# Fitting a nanobody to the regulator YbaQ

A surface that mixes hydrocarbon with charge poses a double problem: a partner must shield the nonpolar groups from water without stranding the polar ones. The site on YbaQ, a putative HTH-type transcriptional regulator from Acetobacteraceae, was of this kind, with leucine-rich helices, charged side chains and neighbouring loops.

Target sequence: MPRDRHRCPTHPGELLRLDVIPAGFKETSEIAQAPGISCPHLHEILATRKPITPELAERLGQLLGNGPDLWIRMQAAHDDWQAAHPGIP

The binder was a 119-residue nanobody with three recognition loops, CDR1 to CDR3.

Starting sequence: QVQLAETGGGLVQPGGARTLSCAASESIDSMVILGWYRQAPGKPRELVAEILFTGITNYGDSLKGRFTISRDNAANTVNLQMNNLAPEDTALYYCNARVYEGGHLNRYWGQGTQVTVSS

In silico complex, binder last:
């Protein structure tokens, strides 16, 4: 399926916020403790305002059991789109 | 394009059991969420069970304990074991997958398999 050029790729924080956390965690703070980041930093990621860095992707992948690759790939696609579409949120 | 094919539906007696299976046209290892939904006549489609790429499972209200979702990577299927079935479980059961492709989480549905619990 061709990429929709007019729609920003899914930020990995959105997957965390909408699907992962509701399925397996009672509080967002539980997920922040495992990667070693502050709750405010986690909230920025969930709000798609901060990236999942490669270091965080490794820690999330270890916590969640899926490895880092999905997180890195989603963030990269989002960042590439943003770089090609400056000024679009 | 992911295709999903459900099997295992049919007529079952109250208190009975049934296993639904969903075969995927692509590897389920690459799918972010696999699940089962159901729709009874005149009602909205509702979540029955889902299993995430992390192994975490989630169930519709009051279904945990009676229904169990699992994946079989060797057979490339996601399965729903249903126990102690009652007439209120009568519905069209749909397989669903959310797949990360082309930069987006895309959602795919099967055509559904009917489960009918006779009184």
């Amino acid at each position: 399926m061709p990429r929709d050029r007019h729609r920003c790729p899914t930020h990995p924080g959105e997957l965390l916020r909408l699907d992962v956390i509701p399925a397996g965690f009672k509080e967002t703070s539980e997920i922040a403790q495992a990667p070693g980041i502050s709750c405010p930093h986690l909230h920025e990621i969930l709000a798609t305002r901060k990236p999942i860095t490669p270091e965080l992707a490794e820690r999330l992948g270890q916590l969640l059991g899926n490895g880092p690759d999905l997180w890195i790939r989603m963030q990269a696609a989002h960042d590439d789109w943003q770089a090609a579409h400056p000024g679009i949120p | 394009q992911v295709q999903l094919a459900e099997t295992g539906g049919g007529l079952v007696q109250p208190g009975g059991a049934r296993t639904l299976s969903c075969a995927a046209s692509e590897s389920i290892d690459s799918m972010v969420i696999l699940g089962w939904y159901r729709q009874a006549p005149g009602k909205p489609r509702e979540l029955v069970a889902e299993i995430l790429f992390t192994g975490i499972t989630n169930y519709g209200d009051s279904l945990k304990g009676r229904f169990t979702i699992s994946r079989d990577n060797a057979a490339n299927t996601v399965n729903l074991q249903m126990n102690n079935l009652a007439p209120e479980d009568t519905a069209l059961y749909y397989c669903n997958a959310r797949v990360y492709e082309g930069g987006h989480l895309n959602r795919y549905w099967g055509q559904g398999t009917q489960v009918t619990v006779s009184s």

Residues are numbered sequentially along each chain, not by an antibody convention. However reasonable they look, all structures and outcomes here were computed rather than measured. Each mutant was made from the best design so far and compared with it.

## H104L

The binder's His104, in CDR3, lay against target Arg7 and hydrogen-bonded to it. Mutant H104L showed essentially no change in predicted affinity and was not kept. Leucine still touched Arg7, suggesting that the hydrogen bond was worth little or that shifts elsewhere offset its loss.

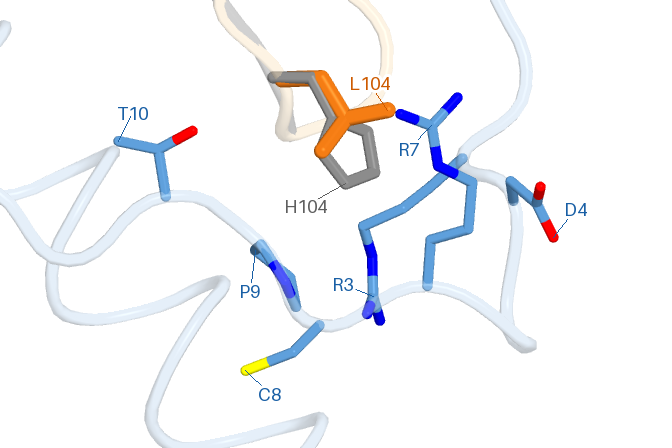
H104L beside target Arg7, Cys8, Pro9 and Thr10, with the old side chain gray, the new one orange and target residues blue. The close-ups each come from a single predicted structure, whose polar contacts are dashed; only those that persist from model to model count as bonds in the text.

## Y100V

Tyr100 of CDR3 rested on target Leu70, Arg73 and Met74. The Y100V replacement reduced predicted affinity, so tyrosine stayed. The mutant could not be placed reliably on the target, but a short, branched valine plausibly could not cover the same stretch of helix.

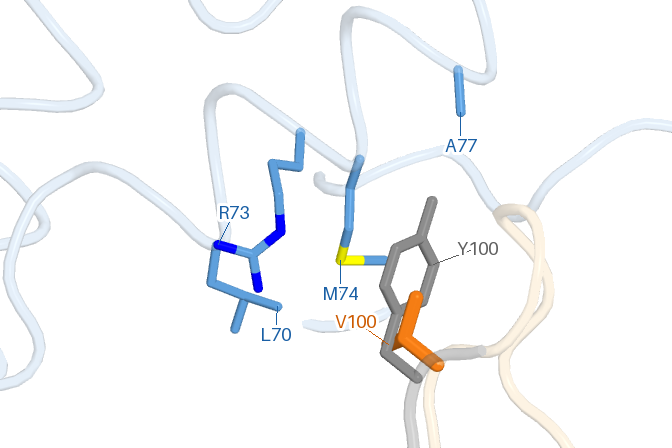
Y100V with target Leu70, Arg73, Met74 and Ala77.

## R98S

Arg98 of CDR3 formed a salt bridge with target Asp19. Following R98S, the modelled complex was about equally stable, and arginine was retained. Serine made no lasting contact. The bridge may have added little, as often happens when pairing two charges barely repays their loss of hydration.

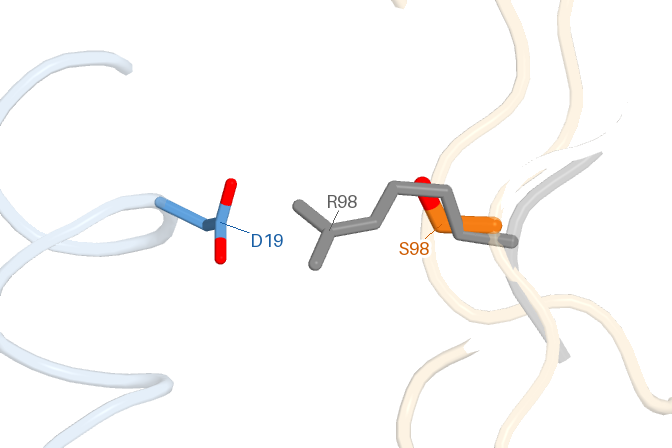
R98S opposite target Asp19.

## T54G

In CDR2, Thr54 leaned on target Leu64. The predicted effect of T54G was to improve binding, and the mutant became the best design so far. Glycine only grazed target Leu64, Gly65 and Asn66, but the binder's Phe53 and Ile56 now reached Leu64, giving up some earlier contacts. Threonine had perhaps kept these better nonpolar partners away from the leucine.

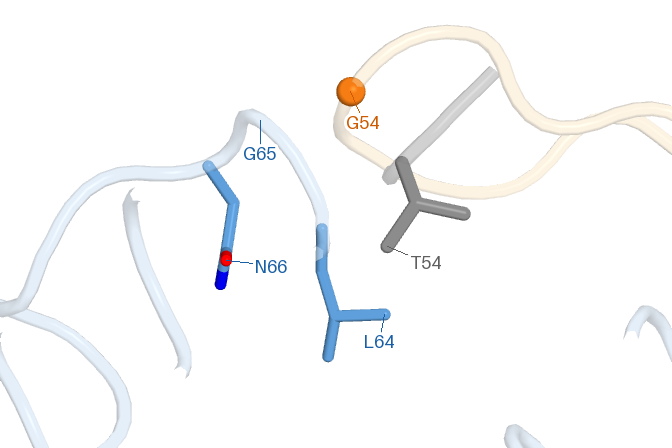
T54G near target Leu64, Gly65 and Asn66.

## R98Y

The binder's Arg98, still paired with target Asp19, was next changed to tyrosine. Introduced into the best design so far, R98Y produced a loss in computed binding and was dropped. Tyrosine scarcely met Asp19, and binder Leu105 lost touch with target Met74. Since serine had been tolerated, an awkwardly placed ring was a likelier cause than the missing charge.

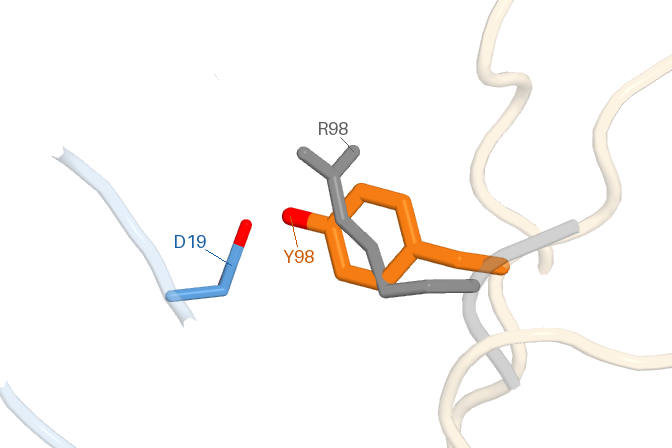
R98Y with target Asp19.

## N106S

Asn106 of CDR3 only brushed target Arg7. Mutant N106S showed no appreciable change in predicted affinity and was set aside. Serine found no regular partner, consistent with a position at the margin of the interface.

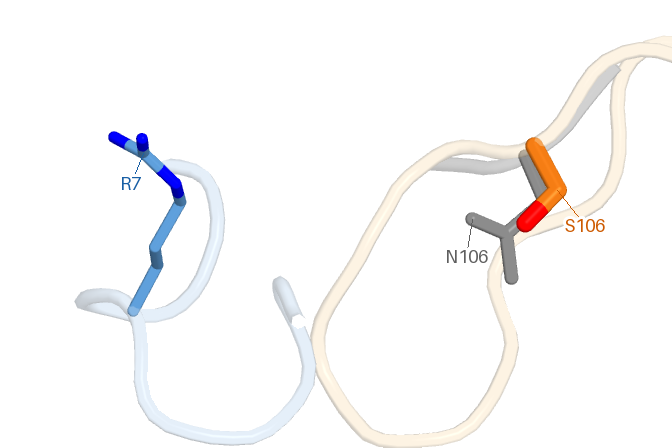
N106S near target Arg7.

## G54S

The binder's Gly54 sat lightly against target Leu64, Gly65 and Asn66. The G54S replacement reduced modelled affinity, so glycine remained. Serine touched Leu64 and hydrogen-bonded to its backbone, while binder Phe53 and Ile56 both lost that leucine. Like threonine, this short hydroxyl side chain seemed to make its own contact at the expense of more valuable ones.

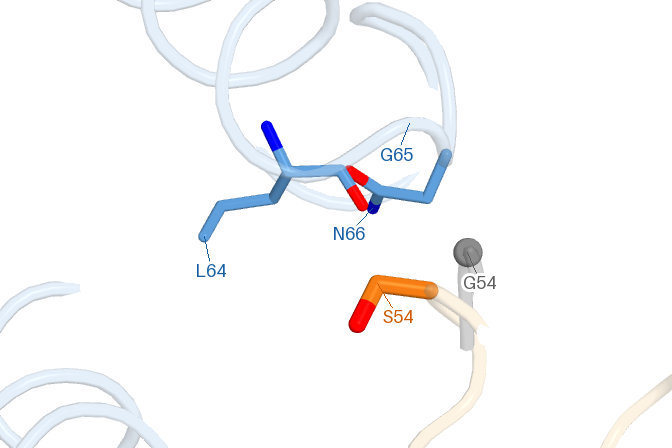
G54S beside target Leu64, Gly65 and Asn66.

## I33R, F53Y and Y100D

This mutant altered every recognition loop. Binder Ile33 had touched target Asp19; binder Phe53 had nestled among target Leu15, Leu64, Asn66, Leu70 and Trp71; and binder Tyr100 had covered target Leu70 and Met74. Following I33R, F53Y and Y100D, the complex was predicted to be far less stable, and none was kept. No dependable binding geometry emerged. Bringing a hydroxyl and a carboxylate to largely nonpolar patches was probably costly, although no single replacement could be blamed.

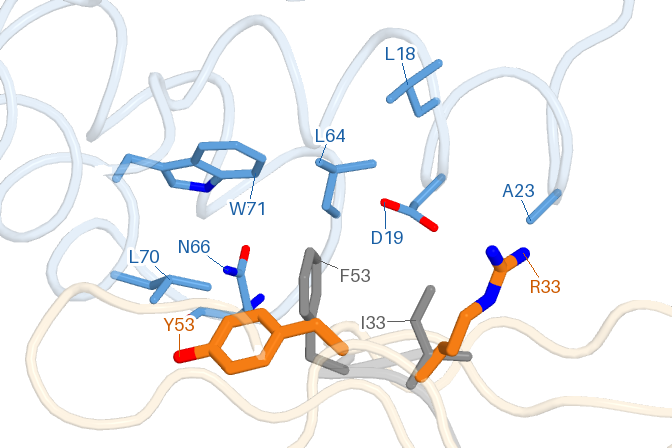
F53Y and I33R, laid onto the earlier design's pose, with target residues including Asp19, Leu64, Leu70 and Trp71.

## M31F and H104F

Met31 of CDR1 had no persistent target contact, whereas binder His104 still engaged target Arg7. The computed effect of M31F with H104F was to improve binding, and both were carried forward. Phe104 gave up the hydrogen bond but spread across target Arg7, Cys8 and Pro9, while Phe31 stayed out of contact. An aromatic face suits proline and the hydrocarbon stem of arginine, making Phe104 a plausible contributor, though the pair was not separated.

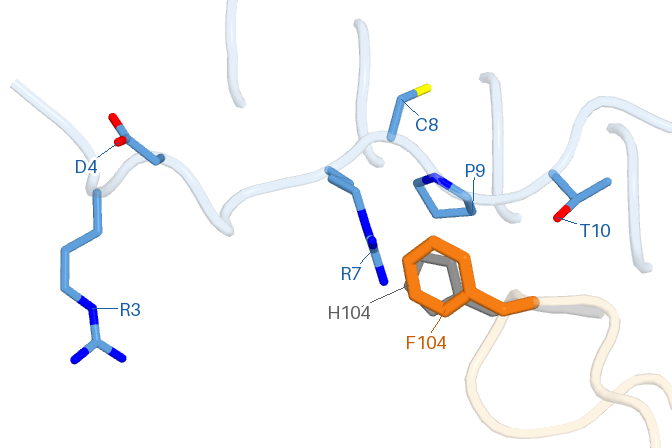
H104F against target Arg7, Cys8, Pro9 and Thr10.

## R98T and Y100F

Binder Arg98 lay against target Asp19 in a salt bridge, and binder Tyr100 touched target Leu70 and Met74. Introduced together, R98T and Y100F produced a loss in predicted binding and were discarded. Phe100 kept the ring's contacts and added target Arg73. Thr98 made none, and binder Arg107 also lost its own bridge to Asp19. The cost could have come from leaving that aspartate unpaired or from removing the tyrosine hydroxyl.

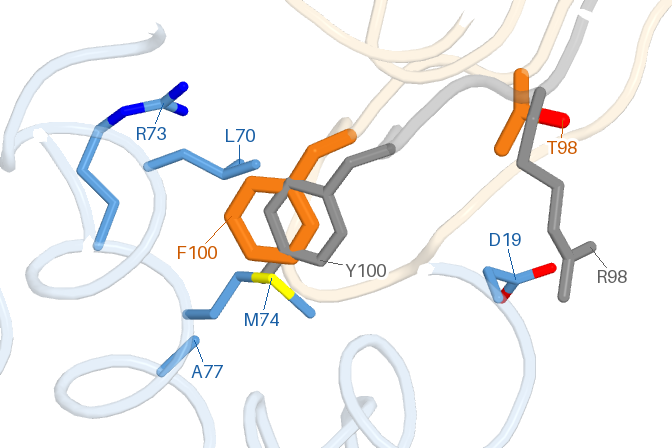
R98T and Y100F with target Asp19, Leu70, Arg73 and Met74.

## V32I, L34V and V99T

In CDR1, Val32 touched target Leu15; neither binder Leu34 nor Val99 of CDR3 engaged the target consistently. The mutant combining V32I, L34V and V99T showed a gain in predicted affinity and became the best design so far. Ile32 reached target Leu70 as well as Leu15, while binder Phe53 exchanged Leu15 for target Val20. The extra carbon may have filled a nonpolar gap, but Val34 and Thr99, though out of contact, could have helped by shaping the loops.

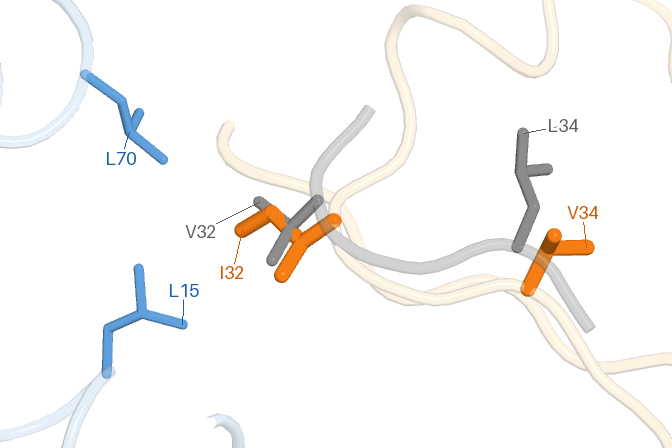
V32I and L34V with target Leu15 and Leu70.

## V34L, T99V and Y100F

Of the binder's Val34, Thr99 and Tyr100, only the tyrosine regularly met the target, at Leu70 and Met74. The replacements V34L, T99V and Y100F greatly reduced computed affinity and were rejected. Phe100 kept the same partners and the two restored residues gained none, so the contacts did not explain so large a loss. Y100F had now appeared in two unfavorable mutants, casting suspicion on the missing hydroxyl without isolating it.

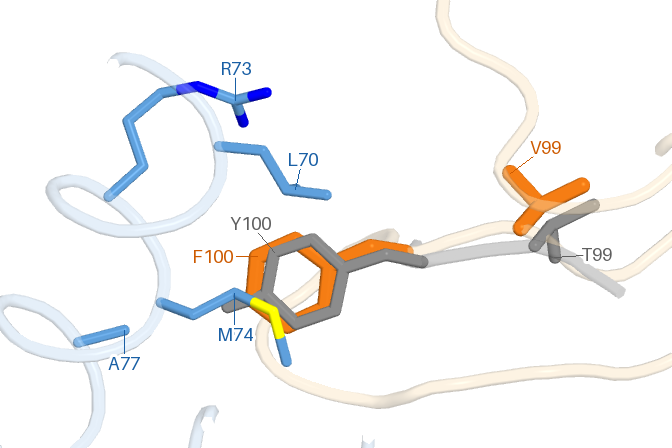
Y100F and T99V with target Leu70, Arg73, Met74 and Ala77.

## G54E

By this stage, binder Gly54 had no sustained contact with the target. The predicted effect of G54E was to improve binding, and glutamate was adopted. It merely skimmed target Gly65, but binder Ile33, Glu50 and Leu52 gained contact with target Phe25 as some other contacts lapsed. Better burial of that ring may explain the gain. Unlike serine or threonine, glutamate carries its polar group far from the backbone, which perhaps left target Leu64 accessible.

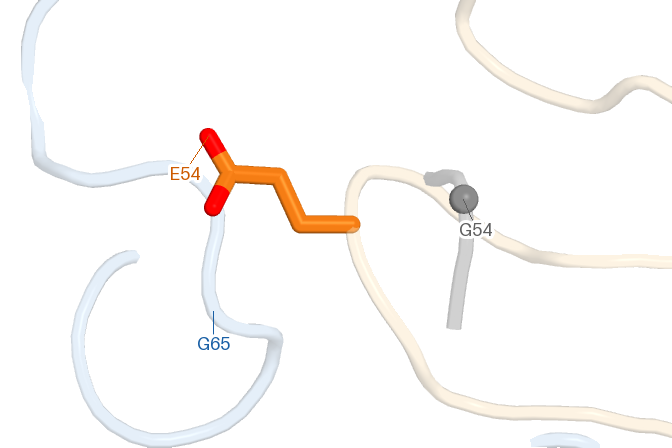
G54E beside target Gly65.

## V34L and T99I

The binder's Val34 and Thr99 still lacked regular target partners. Introduced into the best design so far, V34L and T99I produced no net change in modelled binding and were not retained. The contacts were unchanged. Tolerance of leucine at 34 and a nonpolar residue at 99 pointed further toward Y100F as the source of the earlier large loss, although the backgrounds differed.

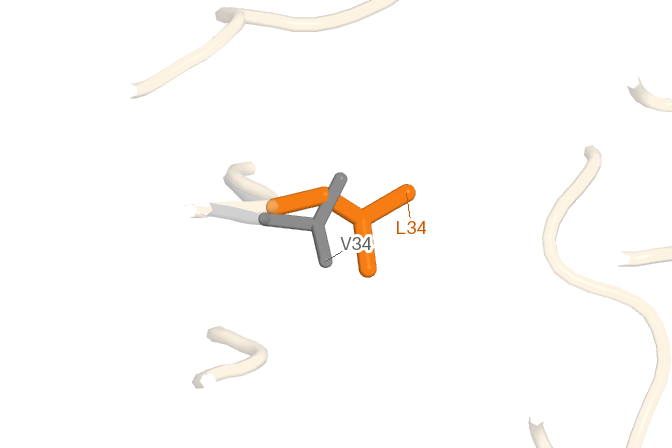
V34L, with no target residue near enough to be drawn.

## L52V

Leu52 of CDR2 lay against target Val20 and Phe25. Following L52V, the modelled complex was less stable, so leucine stayed. Valine held neither contact, and binder Ile33, Glu50 and Asn58 also parted from Phe25. Leucine's extra reach apparently supported the whole cluster around that ring.

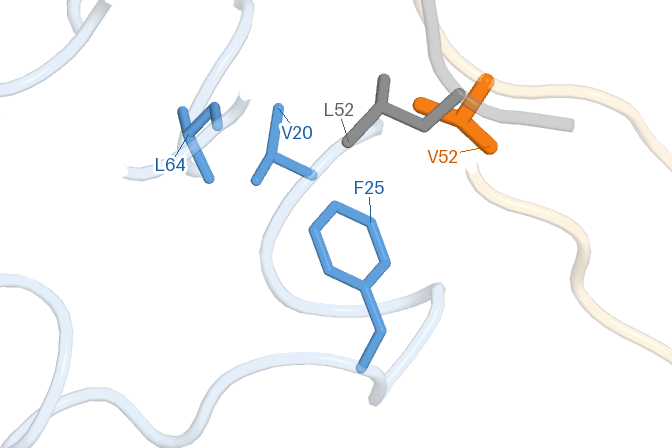
L52V with target Val20, Phe25 and Leu64.

## F104G

Binder Phe104 covered target Arg7, Cys8 and Pro9. Mutant F104G showed a large loss in predicted affinity and was abandoned. Glycine made only glancing contact with target Thr10, and some packing on target Leu70 and Phe25 disappeared too. Removing the ring probably both uncovered the target loop and loosened CDR3.

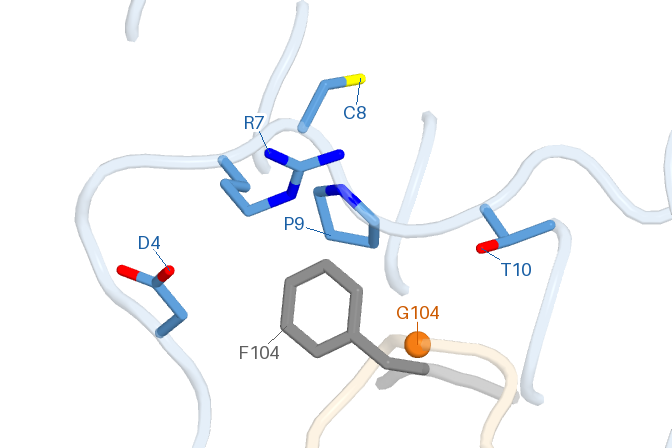
F104G beside target Arg7, Cys8, Pro9 and Thr10.

## E50D, L52A and G103S

Binder Glu50 touched target Phe25, binder Leu52 touched target Val20 and Phe25, and binder Gly103 shared a backbone hydrogen bond with target Thr10. The replacements E50D, L52A and G103S sharply reduced predicted affinity, and none was adopted. The mutant's placement was too uncertain to assign contacts. Shortening residue 52 had already been unfavorable, and serine may have strained a turn suited to glycine, but the effects could not be disentangled.

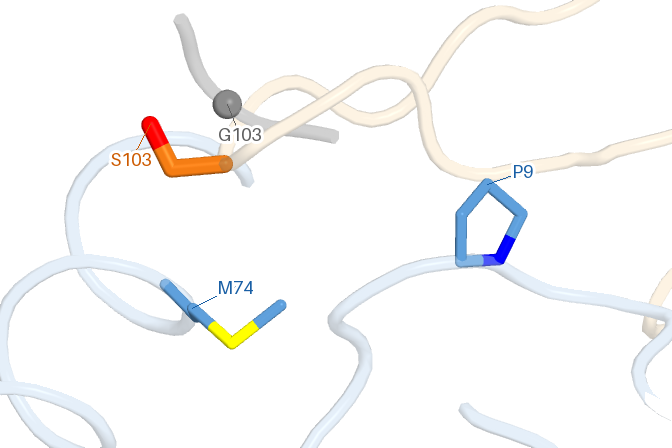
G103S with target Pro9 and Met74.

## The final design and the preferences of the site

The best design overall carried M31F, V32I, L34V, T54E (by way of glycine), V99T and H104F. It was predicted to bind far better than the starting nanobody, and its interface was modelled with confidence.

Final sequence: QVQLAETGGGLVQPGGARTLSCAASESIDSFIIVGWYRQAPGKPRELVAEILFEGITNYGDSLKGRFTISRDNAANTVNLQMNNLAPEDTALYYCNARTYEGGFLNRYWGQGTQVTVSS

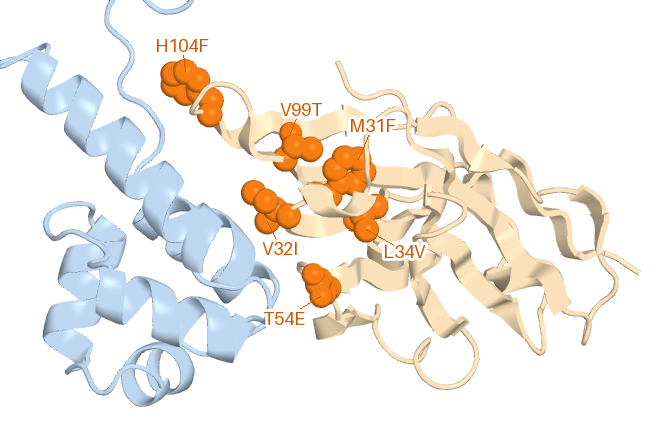
The final complex, with the target pale blue, the binder pale orange and side chains that differ from the start as orange spheres.

The predictions favored broad nonpolar cover of the target's helices. Binder Ile32 met target Leu15 and Leu70, binder Phe53 sat among target Leu64, Asn66, Leu70 and Trp71, and binder Tyr100 covered target Leu70 and Met74. They also favored a full-length leucine at binder position 52, joining Ile33, Glu50, Ile56 and Asn58 around target Phe25. At binder position 54, glutamate was preferred to glycine, and glycine to serine or threonine.

Along the target's N-terminal loop, the models favored a large side chain at binder position 104, with phenylalanine in the best design, flanked by binder Gly103 and Leu105 engaging target Thr10. Binder Arg98 and Arg107 paired with target Asp19, although serine was tolerated at 98.

The predictions argued against shrinking binder residues 52 or 100, stripping the side chain from 104, or placing tyrosine at 98. Less certainly, because only combined mutants tested them, they disfavored removing the hydroxyl of Tyr100 and adding polar groups against the nonpolar patches.